Shaping a nanobody against a ParE toxin

An isoleucine on the first beta strand of the target meets the starting nanobody in two ways: its backbone forms hydrogen bonds, and its side chain lies among hydrophobic binder residues. The target is the ParE toxin of a type II toxin-antitoxin system, parDE, from Azospirillaceae, possibly just one domain of it. All structures and binding outcomes here come from computation, not from measurement.

Target sequence: MYAIFIRSEALTDMKEARDWYDSQSIGLGDRFYEALTLAFARIAETPYIFPTVQGDIHRALIRRYPYALFFEIDGQNIYILACAHTRRDPRHRPH

Starting nanobody: QVQLQESGGGLVQPGGSLRLSCAASGTIPRNSYLGWYRQAPGKERELVASIIDDDLKIYAESVEGRFTISRDNVKNTLYLQMNSLKPEDTAMYYCRDVNRNSWGQGTQVTVSS

Modelled complex:
């Protein structure tokens, strides 16, 4: 069973996205977080199915939202490095 | 309406341990998304750890290897075991039921160097 560890920069990314969606419509930020939760579960279940985009960094698209999670795998630990907008954020392509 | 009550905070020396508990007043489904968050003075509330079901554990990297989240589905209680505490862990700790967007009142943890 994998455990997920979220880097502080990724936590900030997620909060900023949530706040932005809440500013667009009340409750939309909560729906974004639900999508994140499902993405975490998918990543933890079968992390290697998600393609690498640079070196050992994998990318998982968040369903119905233009955001992606970037993560690396070390044994039974998954480290979430960033949560970036797929079109506006240069971190969508982490080099 | 589910109410959450944290307990177990206190003053501890660096390197010490505390165990936080969060008791729920109503039934929490097994597939609930539960978590611990903390807020230090002058800072935004941040994730510490969360658990989905009693299986998938998610942690802020800053607490890796030191904190362990768990839940007791019979008692409807969420736990946070905090070991190797550091001054930077000083904060108000909140329990959250993400599915219901419910928060506890918080319990203070102070790590004095």
């Amino acid at each position: 069973m994998y455990a997920i560890f979220i880097r502080s920069e990724a936590l900030t990314d997620m909060k900023e996205a949530r706040d932005w969606y809440d500013s667009q419509s009340i409750g939309l930020g909560d729906r974004f977080y639900e999508a994140l939760t499902l993405a975490f579960a998918r990543i933890a279940e079968t992390p290697y199915i998600f393609p690498t985009v640079q070196g050992d960094i994998h990318r998982a698209l968040i369903r119905r939202y233009p955001y992606a999670l970037f993560f690396e795998i070390d044994g039974q630990n998954i480290y979430i490095l960033a949560c970036a907008h797929t079109r506006r954020d240069p971190r969508h392509r982490p080099h | 309406q589910v109410q959450l009550q944290e307990s177990g905070g206190g003053l501890v020396q660096p390197g010490g341990s505390l165990r936080l508990s969060c008791a729920a007043s109503g039934t929490i489904p097994r597939n609930s998304y539960l978590g611990w968050y903390r807020q230090a003075p002058g800072k935004e509330r941040e994730l510490v750890a969360s658990i989905i079901d009693d299986d998938l554990k998610i942690y802020a990297e800053s607490v890796e290897g030191r904190f362990t989240i768990s839940r007791d589905n019979v008692k409807n209680t969420l736990y946070l075991q905090m070991n190797s505490l550091k001054p930077e862990d000083t904060a108000m700790y909140y329990c959250r039921d993400v599915n219901r967007n419910s928060w506890g009142q918080g319990t203070q943890v102070t790590v004095s160097s």

Residues are numbered sequentially along each chain, without an antibody numbering scheme. That isoleucine is target Ile4, and the binder's CDR2 runs alongside its strand. Each mutant is compared with the parent sequence, meaning the best design up to that point.

What does N101G do in the binder's CDR3? Prediction: binding is essentially unchanged. Asn101 only grazes target Asp30, and glycine makes no lasting contact, so there seems little to lose. The parent sequence stays.

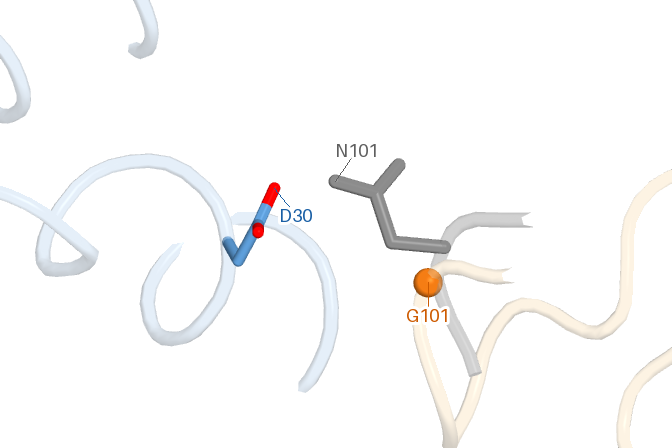
N101G near target Asp30, with the old side chain in gray, the new one in orange and target residues in blue. The close-ups each come from a single predicted structure, whose polar contacts are dashed; the description keeps to bonds found in a majority of the models.

How does D54S in CDR2 fare? Prediction: it boosts binding. Neither aspartate nor serine holds a steady contact with the target, so the contacts don't explain the gain. Removing a charge while staying small and polar may suit the loop. D54S joins the parent sequence.

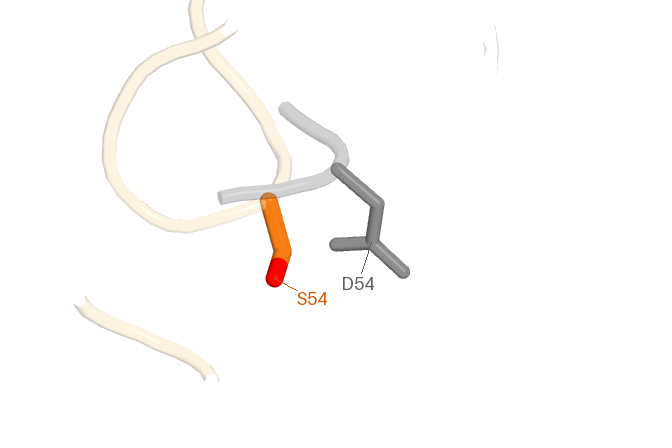
D54S, with no target residue close enough to be drawn.

What follows from K57T, further along CDR2? Prediction: affinity is much lower, and lysine stays. Both residues hydrogen-bond to target Ile4 through the backbone. That bond survives, leaving the loss unexplained by the contacts.

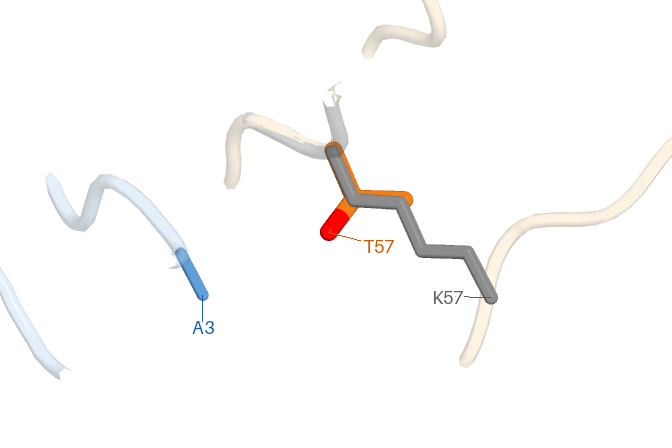
K57T beside target Ala3.

What about Y33W/L56M, in CDR1 and CDR2? Prediction: the pair is highly damaging and is dropped. Binder Tyr33 rested against target Thr37, and Leu56 against target Ile4, Phe40 and Ala44. The mutant cannot be placed reliably on the target. A bulkier ring or a more flexible chain might disturb the fit, but their effects cannot be separated.

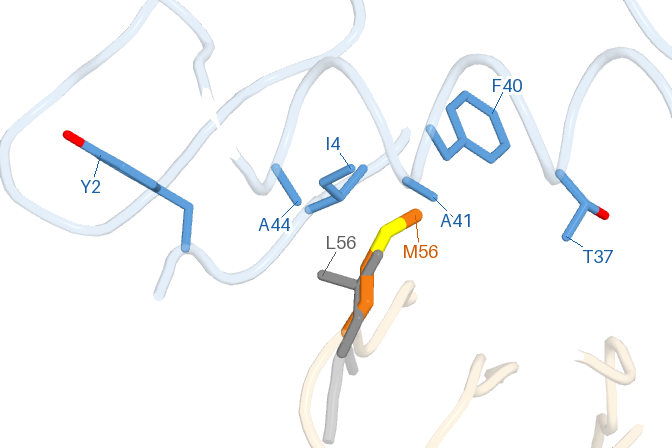
L56M among target Ile4, Thr37, Phe40, Ala41 and Ala44.

How does Y59L, at the end of CDR2, affect the complex? Prediction: it sharply impairs binding, so tyrosine remains. Leucine keeps the backbone hydrogen bonds to target Ile4 and Ile6 and still touches target Phe5, while binder Glu44 loses its packing against target Lys15. A flat aromatic ring may be the better partner for Phe5.

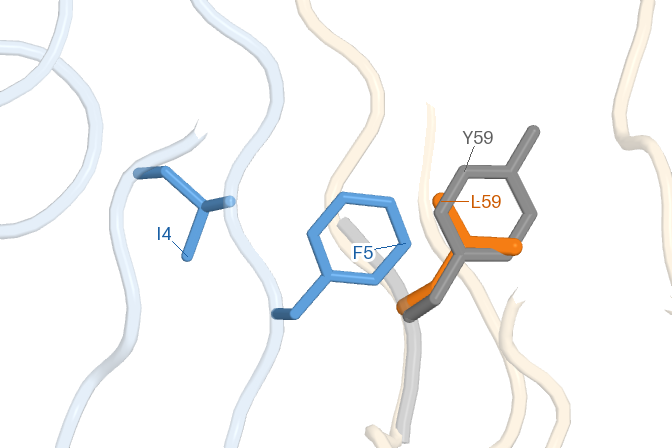
Y59L next to target Ile4 and Phe5.

What happens with I52L in CDR2? Prediction: affinity is higher. Both isomers lie against target Thr37, so no new contact accounts for this. Moving the branch away from the backbone may let the same hydrophobic bulk settle more comfortably. I52L is carried forward.

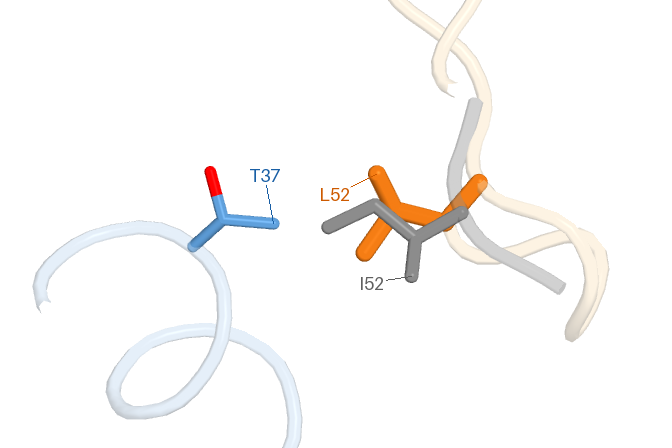
I52L beside target Thr37.

And N99T in CDR3? Prediction: it is tolerated, with no clear gain. Neither polar side chain engages the target steadily, which fits a neutral result. The parent sequence keeps asparagine.

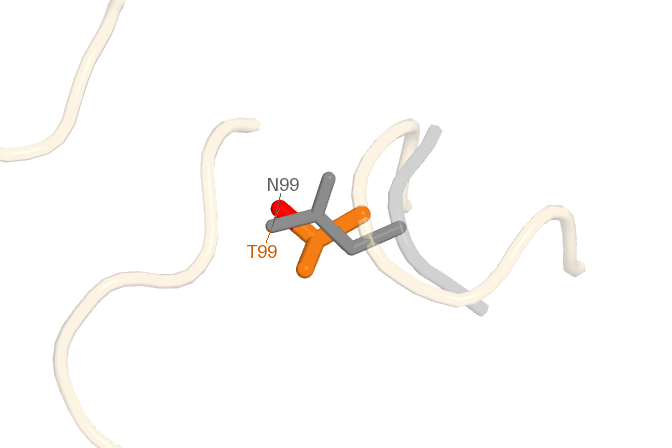
N99T, with no target residue within drawing range.

What comes of Y33L/L56S, in CDR1 and CDR2? Prediction: the pair diminishes binding and is set aside. Binder Leu33 still reaches target Thr37, though Leu52 no longer does. Ser56 gives up leucine's packing with target Ile4, Phe40 and Ala44, and merely brushes Met1, Tyr2 and Ala44. A small polar group probably covers this hydrophobic patch poorly, although either mutation could contribute.

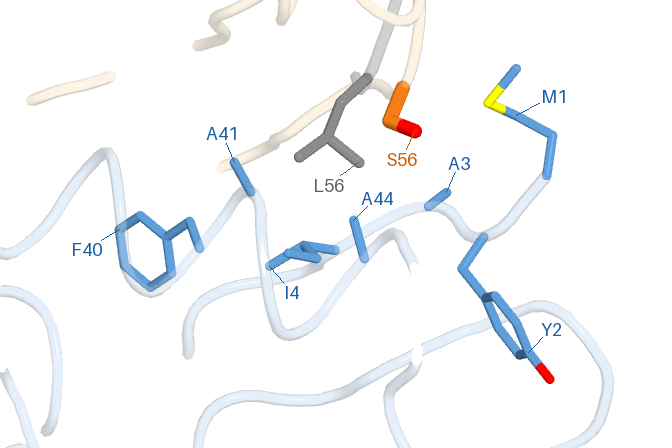
L56S with target Met1, Tyr2, Ile4, Phe40 and Ala44.

What does V98I do in CDR3? Prediction: affinity stays about level. Valine had no stable contact, whereas the longer isoleucine reaches Asp30 and Tyr33 of the target. An added contact need not bring a benefit, and the mutation is not kept.

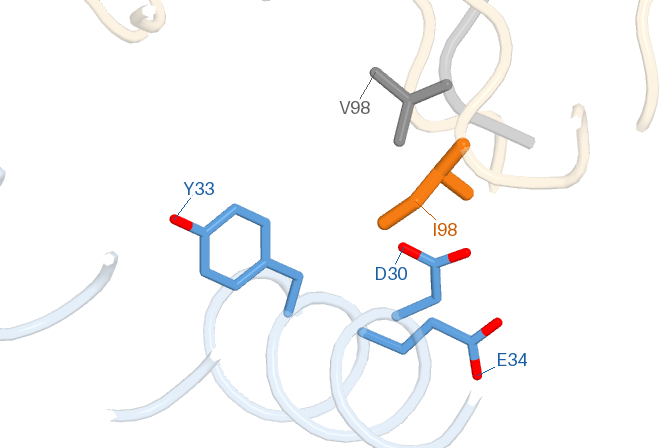
V98I near target Asp30, Tyr33 and Glu34.

How does I58G in CDR2 turn out? Prediction: binding is severely impaired, and isoleucine stays. Ile58 nestles among target Ile4, Ile6 and Phe40, and with glycine no dependable arrangement of the complex emerges. Removing the side chain probably empties a hydrophobic cluster and loosens the paired backbone.

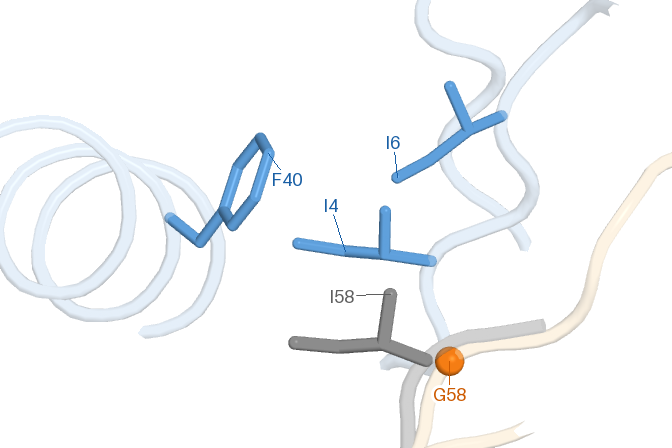
I58G laid onto the earlier design's pose, with target Ile4, Ile6 and Phe40.

What is the effect of D55Y in CDR2? Prediction: it is very damaging and is discarded. Aspartate and tyrosine both lie against target Met1, so the contacts offer no explanation. A large ring may be awkward in this part of the loop.

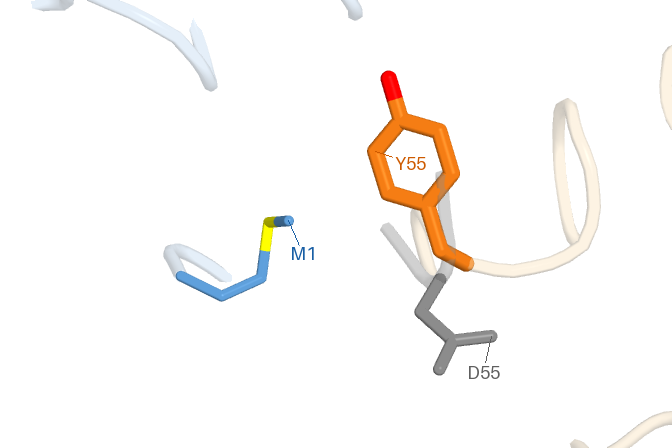
D55Y beside target Met1.

What if the CDR2 serine changes, as in S54E? Prediction: affinity drops steeply. Ser54 lightly touches target Met1 in the current parent sequence, and glutamate has no steady contact. So faint a contact hardly explains the drop, but serine also outperformed aspartate, suggesting that negative charge is unwelcome here. Serine is retained.

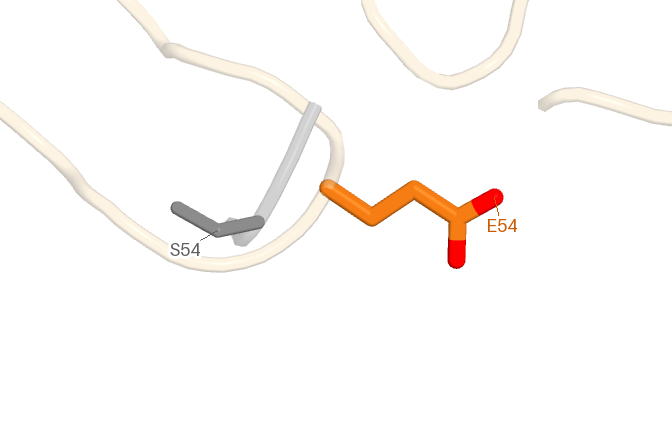
S54E, with the old binder laid onto the new pose and no target residue close enough to be drawn.

How does S54I compare? Prediction: it greatly diminishes binding and is also dropped. Isoleucine loses the light touch on target Met1 and gains nothing. Since it is uncharged, charge cannot be the whole story. Taken together, the variants suggest that the loop prefers a small, neutral, polar residue here.

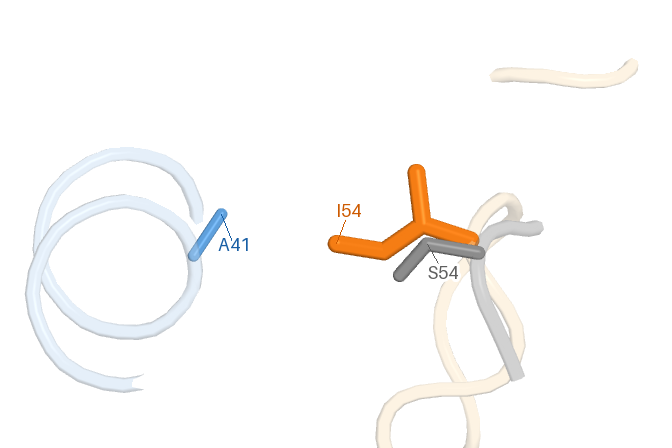
S54I near target Ala41.

What does K57Y/I58Y do to CDR2? Prediction: affinity is far lower, and the parent sequence stands. Lys57 provided backbone pairing with target Ile4, and Ile58 sat among target Ile4, Ile6 and Phe40. The mutant's position on the target is uncertain. Adjacent rings may crowd the strand, but neither can be blamed alone.

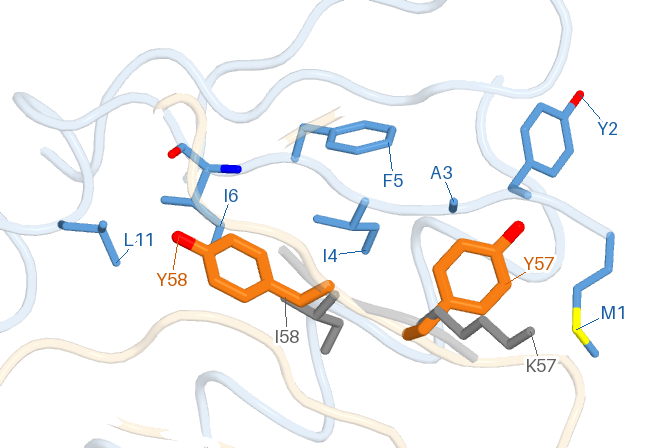
K57Y/I58Y laid onto the earlier design's pose, along target Met1 to Ile6 and near Leu11.

And I58F/Y59M, in the same stretch? Prediction: the pair strongly impairs binding and is not adopted. It alters both Ile58 in the hydrophobic cluster and Tyr59, which pairs with the target strand and leans on target Phe5. No trustworthy binding geometry results, so the role of each mutation is unclear.

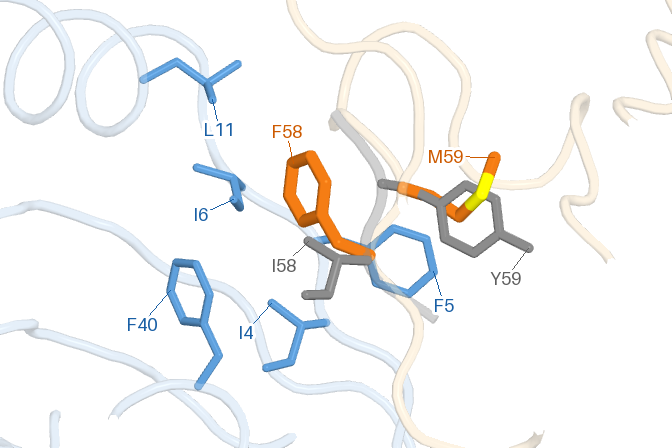
I58F/Y59M laid onto the earlier design's pose, with target Ile4, Phe5, Ile6, Leu11 and Phe40.

What happens with Y33N/D55G, in CDR1 and CDR2? Prediction: the pair improves binding. Binder Asn33 only skims target Thr37, and Gly55 only skims target Met1, where the old residues packed more closely. Binder Leu47 also loses contact with target Leu11. Thinner contacts don't explain a gain; less bulk, less charge or a more pliable loop might. Both mutations enter the parent sequence, with the credit unassigned.

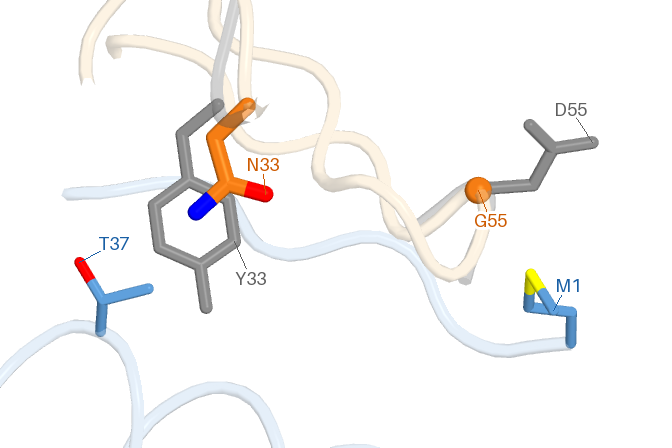
Y33N/D55G with target Met1 and Thr37.

What does I58F do by itself? Prediction: affinity is lower, so isoleucine remains. Phenylalanine keeps target Ile4 and Phe40 but loses Ile6. Elsewhere, binder Leu47 regains target Leu11, and binder Arg96 comes near the like-charged target Arg18. Alongside the glycine result, this suggests that the cluster needs isoleucine's shape as well as hydrophobic bulk.

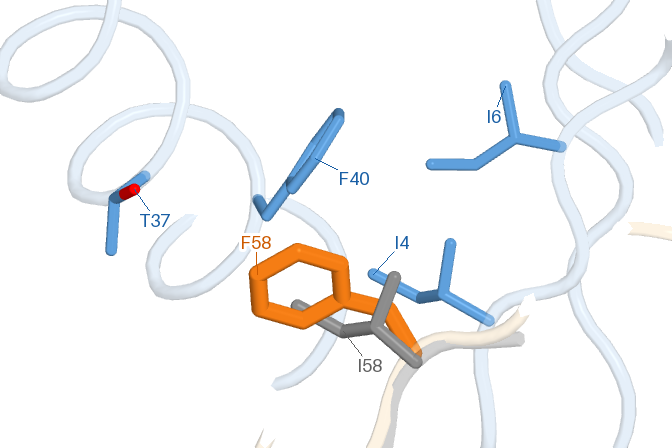
I58F among target Ile4, Ile6, Thr37 and Phe40.

How does L56W in CDR2 fare? Prediction: it is severely damaging, and leucine is kept. Tryptophan holds on to target Ala44 but trades Ile4 and Phe40 for Tyr2. Binder Leu52 shifts from target Thr37 to Ala41, Leu47 touches target Leu11, and Arg96 forms a salt bridge with target Asp30. These gains apparently cannot offset a ring too large for leucine's niche.

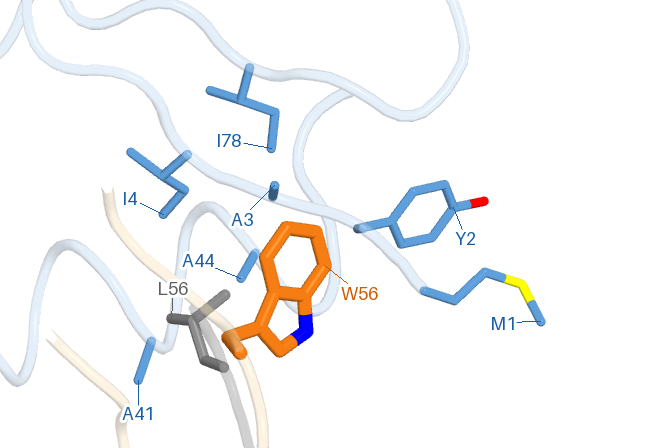
L56W with target Met1, Tyr2, Ile4, Ala41 and Ala44.

The best design overall carries Y33N/I52L/D54S/D55G. Its predicted affinity is far higher than that of the starting nanobody, and its interface is modelled with confidence.

Final nanobody: QVQLQESGGGLVQPGGSLRLSCAASGTIPRNSNLGWYRQAPGKERELVASILDSGLKIYAESVEGRFTISRDNVKNTLYLQMNSLKPEDTAMYYCRDVNRNSWGQGTQVTVSS

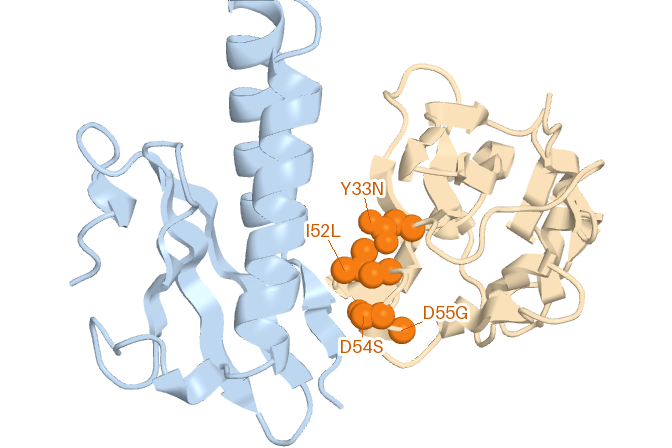
The whole final complex, with the target in pale blue, the binder in pale orange and the side chains that differ from the start as orange spheres.

For this target, the predictions favor a binder that pairs with the first strand and covers the hydrophobic patch beside it. Binder Lys57, Tyr59 and Glu61 supply backbone hydrogen bonds to target Ile4 and Ile6. Side chains matter there too: lysine is preferred to threonine at 57, and tyrosine to leucine at 59, against target Phe5. Medium-sized aliphatic residues suit the packing positions, with Leu56 against target Ile4, Phe40 and Ala44, Ile58 against Ile4, Ile6 and Phe40, and Leu52 against Thr37.

In the binder's framework, Glu44 and Glu61 form salt bridges with target Lys15 and Arg7, while Glu64 touches target Phe5 and hydrogen-bonds to Tyr79. None of these glutamates was varied, so their importance is untested.

The predictions also favor serine at binder position 54 and the combination of Asn33 with Gly55, while the CDR3 mutations tried make little difference. They argue against acidic or bulky residues at 54, tyrosine at 55, large rings at 56 or 58, and stripping the side chain from 58.